Q: A phenylalanine on one of the target's helices sits amid the side chains of a 71-residue minibinder. The target is a Brix domain-containing protein from an unclassified Methanolinea.

Target sequence: MTIVTTSRKPVPELRSLAKDLAFATGCRYVLRGKMGLSAIQSIDPVFLLFSLEKKDFRMQLLDHGTVQSDHLIRVEETCIRPDEMTAGLFLSNQSVYEELEPYIPVKLSGEPEGLLVFDGTRKRRYILRMVPHEA

Starting binder: QSRLARLKEALLEALEQRQARGEGDPYFYETIAEQLIIGDTDEEDIEGYLEYVKIWDPDLYEEYQRIRRRQ

Modelled complex:
Amino acid sequence: MTIVTTSRKPVPELRSLAKDLAFATGCRYVLRGKMGLSAIQSIDPVFLLFSLEKKDFRMQLLDHGTVQSDHLIRVEETCIRPDEMTAGLFLSNQSVYEELEPYIPVKLSGEPEGLLVFDGTRKRRYILRMVPHEA
Amino acid sequence: QSRLARLKEALLEALEQRQARGEGDPYFYETIAEQLIIGDTDEEDIEGYLEYVKIWDPDLYEEYQRIRRRQ
Repeated sequence: MTIVTTSRKPVPELRSLAKDLAFATGCRYVLRGKMGLSAIQSIDPVFLLFSLEKKDFRMQLLDHGTVQSDHLIRVEETCIRPDEMTAGLFLSNQSVYEELEPYIPVKLSGEPEGLLVFDGTRKRRYILRMVPHEA
Repeated sequence: QSRLARLKEALLEALEQRQARGEGDPYFYETIAEQLIIGDTDEEDIEGYLEYVKIWDPDLYEEYQRIRRRQ
């Protein structure tokens, strides 16, 4: 089981995105509050961490302190979906799929390269641009 | 009792009953329950939560529906 959390004091957009993603993947959203990373690891050593890096959001998957996946993400669009909600994270990049699939329900789909798509509350559909974080 | 309060109560009761039987994913249930109690949740949010519940735990969704019918 993977949990989802944020950096401390996340901007509202980041918090909403992380919470909706947790629901879309069946993960537990954990309110970060004032907890340090060691406290988060005590809840579960496998977690997805959302943070703000300059103008971009950052999504990291950590497993017992080792970063398994690390991407900058940018909200390309948030639209109102016209039909029923679909669960899971949809993407077309095979290597990203392989990084995440052991930990969260991702699905290979026909999405354009570099995009990650999932459905949230309030009939929202998130379309995110993903770029590998290389720092 | 408002419609919002009835929806929250029904979903919380369904979660509690499933948890008491040791069924489902306690992390998922704790997330939903926390949002219903502490979060600023409206009817549209609950409809979204139920969409997720129907996908991830159809038995919980059925329990929720049974409770709603009793109201």

How are substitutions in this binder judged?

A: The structures are predicted, and every verdict on binding is computed from their interfaces rather than measured. Each design is built on and compared with the reference, meaning the best design so far.

Q: What does Y49A, in helix 3, do?

A: It is predicted to be damaging. The binder's Tyr49 rests against target Phe23 and Thr121, and with alanine the binder has no reliable placement. A methyl group probably cannot fill the space the ring leaves.

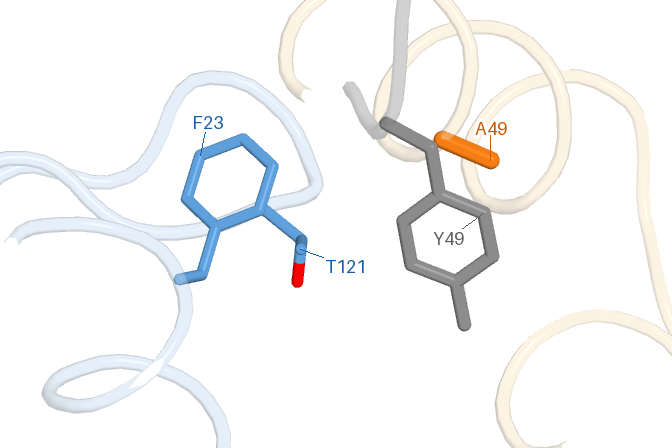
Y49A beside Phe23 and Thr121, with the old side chain gray, the new one orange and target residues blue. Throughout, dashed lines are the polar contacts of just the one model drawn; some don't hold up in repeat predictions, and the text doesn't count them.

Q: And Y27K, in helix 2?

A: This is predicted to be tolerated, with little change, and the reference stays. Binder Tyr27 touches target Met1, Ile3 and Arg28 and hydrogen-bonds to the Ile43 backbone. Lysine touches only target Gly26, but binder Glu34 gains a salt bridge to Arg28, which may compensate.

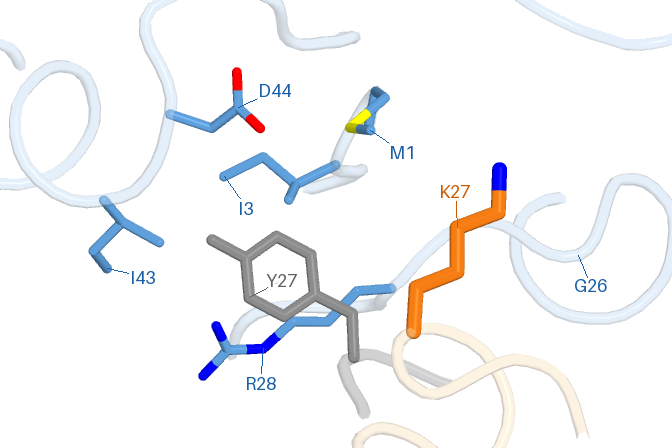
Y27K with target Met1, Ile3, Gly26, Arg28 and Ile43.

Q: How does W56I, in helix 3, fare?

A: The prediction is that it is damaging. Binder Trp56 lies across target Ala24, Thr25, Gly26, Ala87 and Pro105 and hydrogen-bonds to the Phe23 backbone. Isoleucine is smaller and lacks the ring NH, which may be why the complex becomes uncertain.

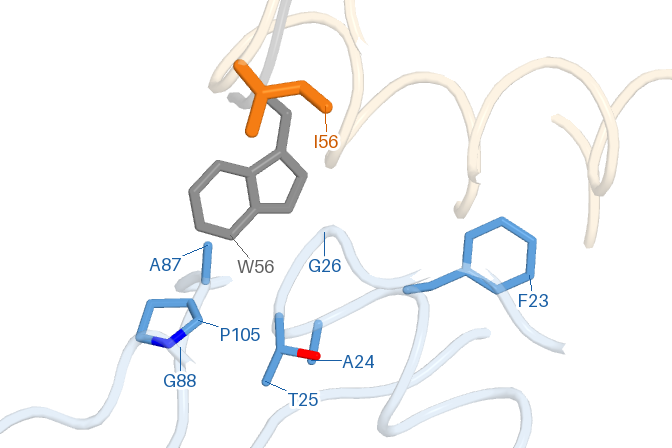
W56I laid onto the reference pose, near target Phe23, Ala24, Ala87 and Pro105.

Q: What about Q35D+E51T?

A: Together they are predicted to be damaging, with no dependable binding mode. In the reference, Gln35 of helix 2 hydrogen-bonds to target Lys19, while Glu51 of helix 3 pairs with target Arg81 and touches Met85. The shorter replacements may fail to reach, though either could be responsible.

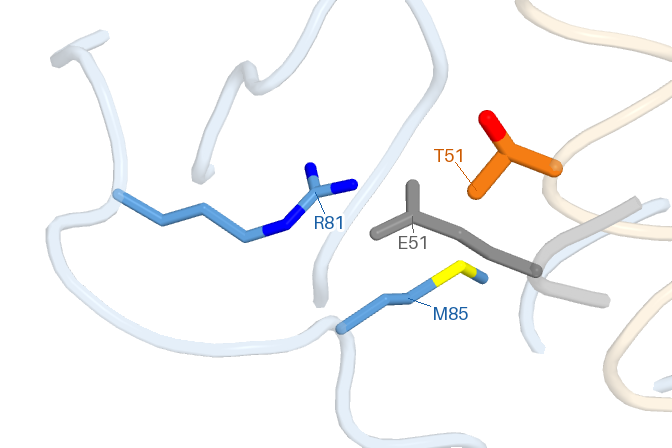
E51T with target Arg81 and Met85.

Q: What happens with D45R, in helix 3?

A: The charge reversal is predicted to be damaging. Binder Asp45 forms a salt bridge with target Arg122, as do its neighbours Asp42 and Glu44. An arginine here plausibly repels Arg122, and no convincing complex emerges.

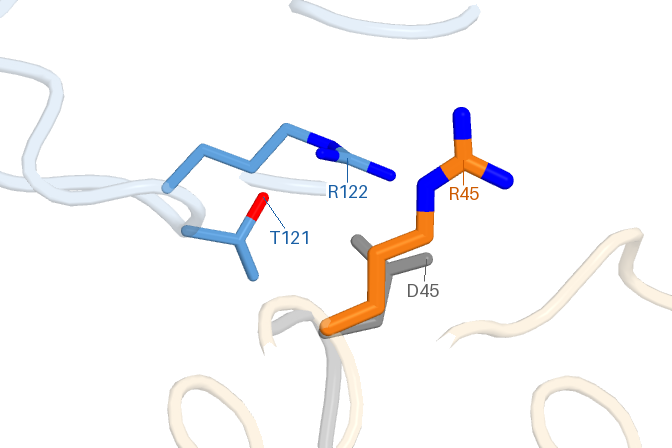
D45R laid onto the reference pose, beside target Thr121 and Arg122.

Q: And Y27D+Y52L?

A: This design is predicted to be damaging, and its position on the target is unresolved. It removes both the binder's Tyr27 ring and Tyr52 of helix 3, which nestles among target Phe23, Ala24, Met85, Gly120 and Thr121. Since position 27 accepts lysine, suspicion falls on Leu52, but aspartate may carry its own cost.

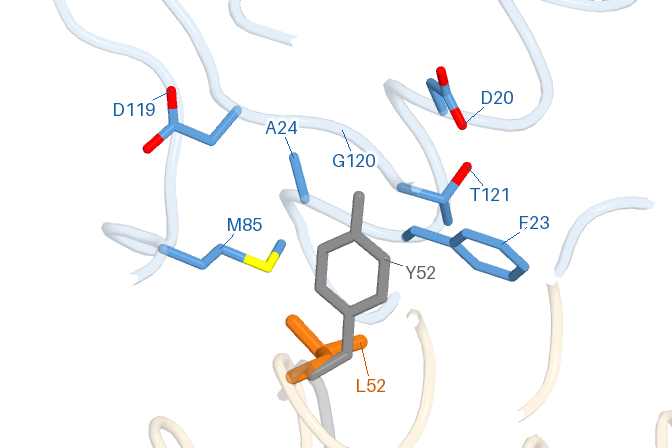
Y52L among target Phe23, Ala24, Met85, Gly120 and Thr121.

Q: What comes of F28V+E44W?

A: A damaging effect is predicted. Binder Phe28, in helix 2, only grazes target Phe23 and Gly26, whereas Glu44, in helix 3, forms a salt bridge with target Arg122. Losing that charge may matter, but there is no trustworthy structure, and the two effects cannot be separated.

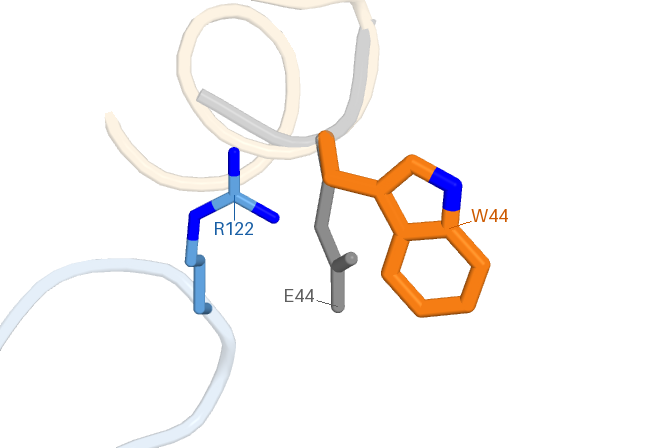
E44W laid onto the reference pose, next to target Arg122.

Q: How about Y52F?

A: It is predicted to be advantageous and becomes the reference. Binder Phe52 keeps the ring's contacts with target Phe23, Ala24, Met85, Gly120 and Thr121, while giving up hydrogen bonds to the Asp20 and Asp119 backbones. The contacts alone do not explain the gain; perhaps stripping water from the hydroxyl costs more than those bonds repay.

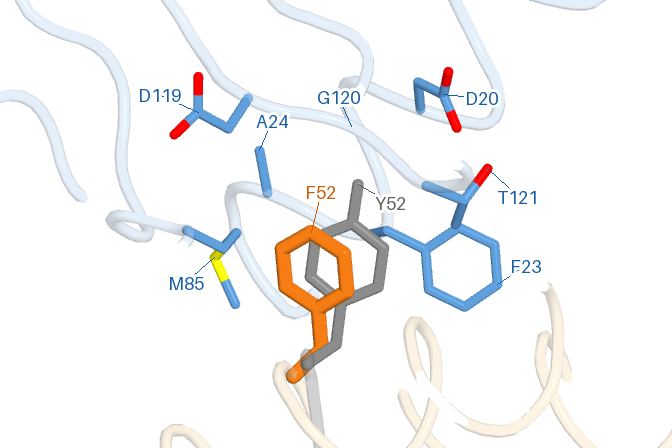
Y52F with target Asp20, Phe23, Met85 and Asp119.

Q: What does E44K+F52I do?

A: The pair is predicted to be severely damaging, leaving no credible docking. Lysine puts a positive charge where binder Glu44 pairs with target Arg122, and isoleucine replaces the flat ring beside target Phe23 with a branched chain. Both could contribute.

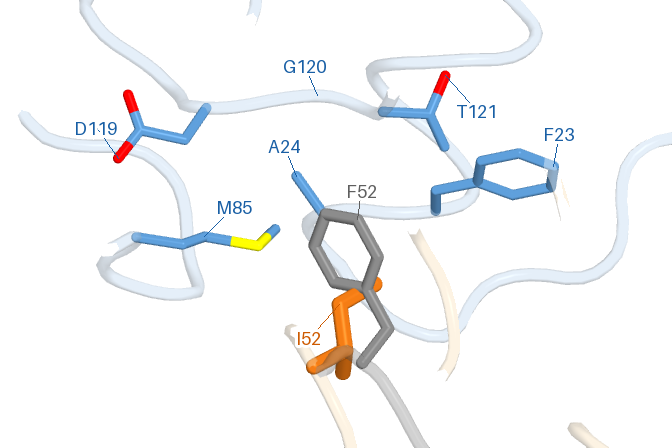
F52I among target Phe23, Ala24, Met85 and Thr121.

Q: And Y29L+I38K, both in helix 2?

A: These are predicted to be advantageous, and both enter the reference. Neither position contacts the target consistently, before or after, so the cause is unclear. Elsewhere, binder Tyr27 gains contact with target Asp44, binder Glu34 replaces Glu30 as the partner of target Arg28, and binder Ile32 loses touch with target Phe23.

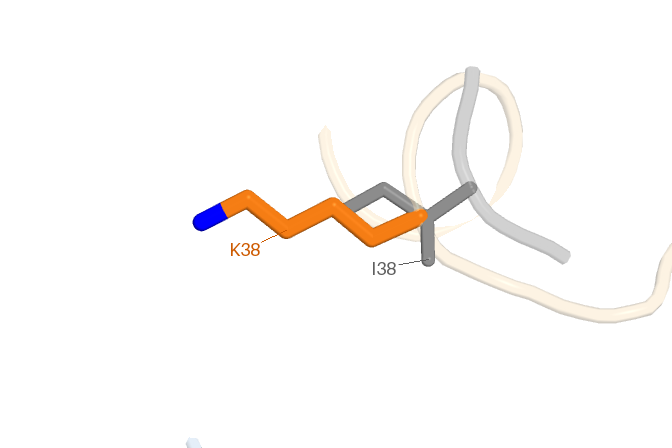
I38K, with no target residue near enough to be drawn.

Q: How does Y27E+E44Q compare?

A: It is predicted to be strongly damaging. Binder Glu27 gains a salt bridge to target Arg28 but loses the tyrosine's contacts with Thr2, Ile3 and Asp44. Binder Gln44 hydrogen-bonds to target Arg122 without the former charge pairing, and binder Phe28 and Thr31 slip off target Gly26 and Phe23, respectively. The new bridge apparently cannot offset these losses.

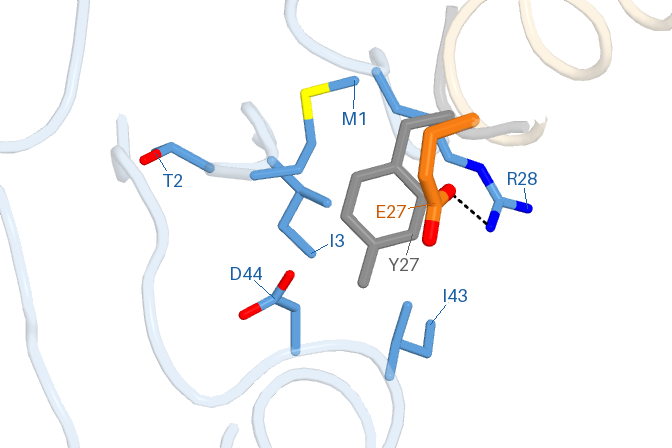
Y27E with target Met1, Thr2, Ile3, Arg28 and Asp44.

Q: What about E30Y+G48I?

A: Predictions make this very damaging, with no settled arrangement of the chains. Binder Glu30, in helix 2, just brushes target Arg28, and Gly48, in helix 3, just brushes target Thr121. Glycine may allow a close approach that isoleucine blocks, although the bulky tyrosine could also interfere.

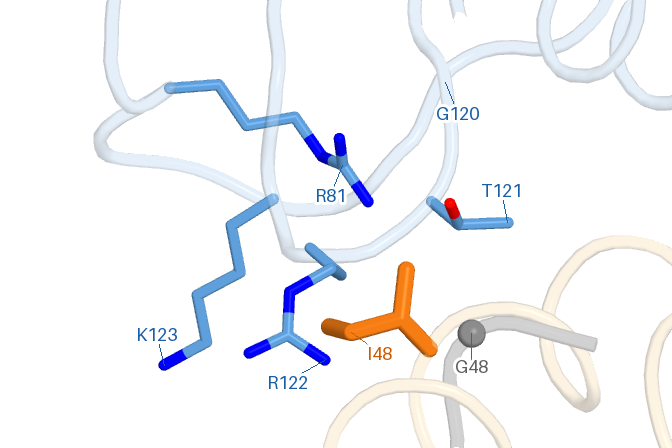
G48I laid onto the reference pose, near target Arg81, Gly120, Thr121 and Arg122.

Q: And F52Y+I55R?

A: This combination is predicted to be severely damaging, and its placement is uncertain. It restores the less favored hydroxyl at position 52 and puts a long, charged side chain where Ile55 of helix 3 meets target Ala87. The starting binder docks with Tyr52, so arginine seems the likelier problem, though it is not examined alone.

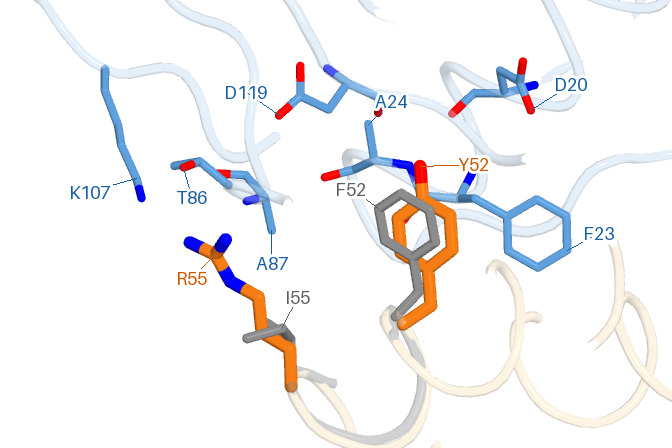
F52Y+I55R laid onto the reference pose, near target Asp20, Phe23, Ala87 and Asp119.

Q: What does E34D, in helix 2, do?

A: It is predicted to be tolerated, essentially neutral, and is not carried forward. The shorter acid loses the salt bridge to target Arg28, but binder Glu30 takes it up again, which suggests that either position can supply it.

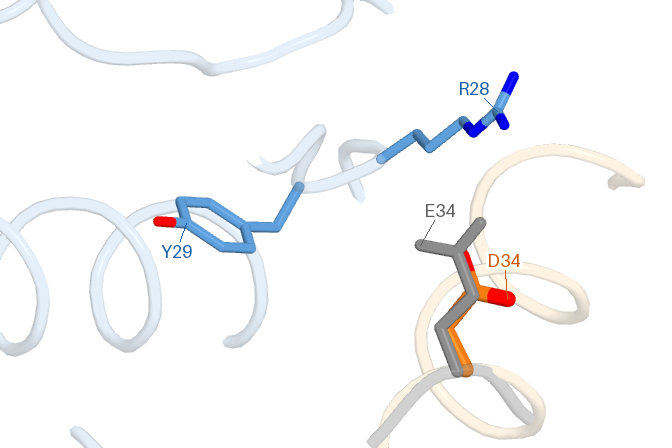
E34D with target Arg28 and Tyr29.

Q: How about Y49I+W56V?

A: They are predicted to be highly damaging, with no reliable complex. The binder loses the ring against target Phe23 and Thr121, along with the indole that reaches from the Phe23 backbone to Pro105. As with Y49A and W56I, smaller aliphatic side chains seem poor stand-ins.

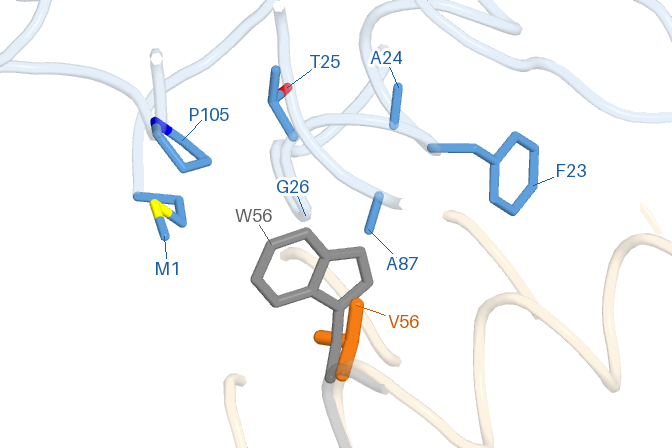
W56V laid onto the reference pose, near target Phe23, Gly26, Ala87 and Pro105.

Q: What comes of D25N+E30Q?

A: The two amides are predicted to be advantageous, giving a new reference. Asp25, in a binder loop, only skims target Met1 and Gly26, whereas Asn25 leans on Met1 and hydrogen-bonds to the Gly26 backbone. Binder Gln30 settles against target Arg28, and binder Pro26 meets Met1. Unlike a carboxylate, an amide can donate a hydrogen bond, which may help, but neither substitution can be credited alone.

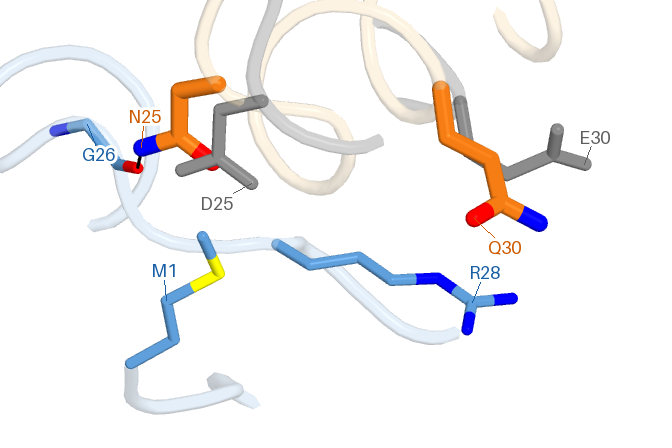
D25N+E30Q with target Met1, Gly26 and Arg28.

Q: And F52L by itself?

A: It is predicted to be strongly damaging. Binder Leu52 still touches target Phe23 and Met85 but loses Ala24, Gly120 and Thr121, and binder Asn25 loses its hydrogen bond. Hydrophobicity seems insufficient here without the ring's reach and flat shape.

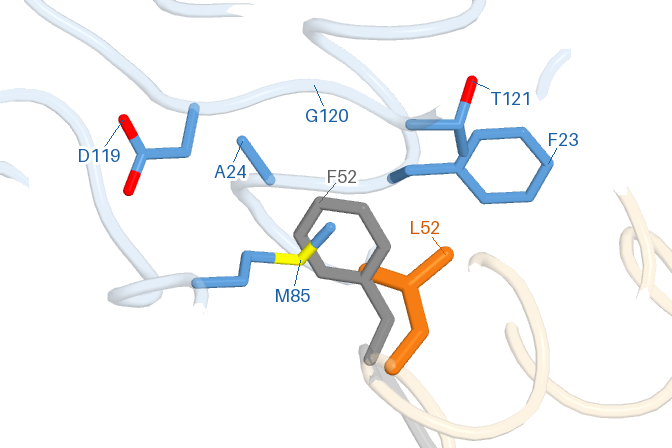
F52L among target Phe23, Ala24, Met85, Gly120 and Thr121.

Q: What happens with V53A, in helix 3?

A: An advantageous effect is predicted, and the reference takes it on. Neither side chain has a lasting target contact. Binder Phe28 now meets target Phe23, binder Gln30 hydrogen-bonds to target Arg28, and target Met1 touches binder Trp56 while losing Pro26. The smaller residue may let the helices settle differently.

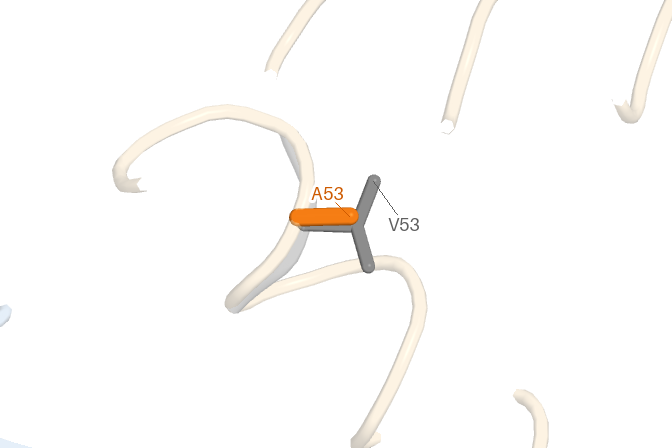
V53A, with no target residue close enough to be shown.

Q: How does N25Q+F52L fare?

A: It is predicted to be severely damaging, without a well-defined complex. The longer glutamine may disturb the hydrogen bond from binder Asn25 to target Gly26, but losing the Phe52 ring could be enough, given how F52L behaves alone.

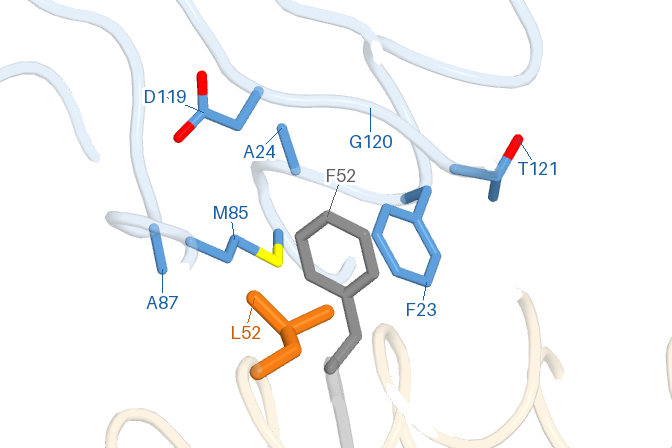
F52L with target Phe23, Ala24, Met85, Ala87 and Thr121.

Q: Which design is best overall?

A: The one carrying D25N+Y29L+E30Q+I38K+Y52F+V53A. It is predicted to be far better than the start, and its interface is modelled with confidence.

Its sequence: QSRLARLKEALLEALEQRQARGEGNPYFLQTIAEQLIKGDTDEEDIEGYLEFAKIWDPDLYEEYQRIRRRQ

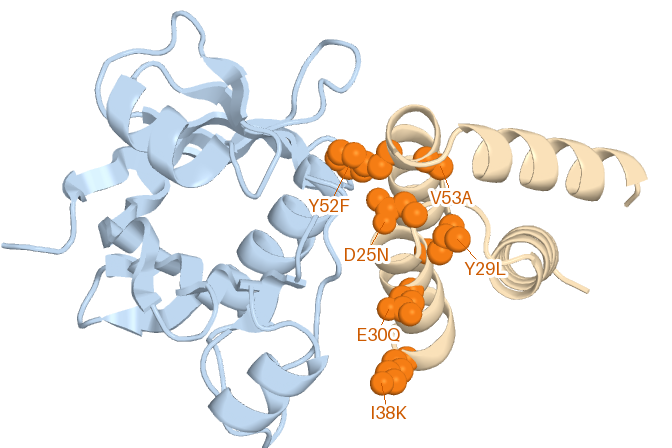
The whole final complex, with the target pale blue, the binder pale orange and side chains that differ from the start as orange spheres.

Q: What does this target want from a binder?

A: The predictions favor aromatic side chains from helix 3 around target Phe23: Tyr49, Trp56 with its hydrogen bond to the target backbone, and Phe52, which is preferred to tyrosine and strongly preferred to leucine. The binder's Phe28, Thr31 and Ile32 also surround Phe23, and its Ile55 covers target Ala87.

Around that core, they favor acids facing the target's arginines: Asp42, Glu44 and Asp45 at Arg122, Glu51 at Arg81, and Glu34 at Arg28. The best design also uses the amides of Asn25, Gln30 and Gln35 to hydrogen-bond with target Gly26, Arg28 and Lys19, respectively. Its Tyr27 covers the target's N-terminus, though lysine is tolerated there in the starting binder. Positions off the interface, such as 53, can help too.

The predictions argue against replacing the core rings with smaller aliphatic groups or setting a positive charge against target Arg122. Bulk at binder position 48, charge at 55 and an acid at 27 also look risky, although that evidence comes only from paired substitutions.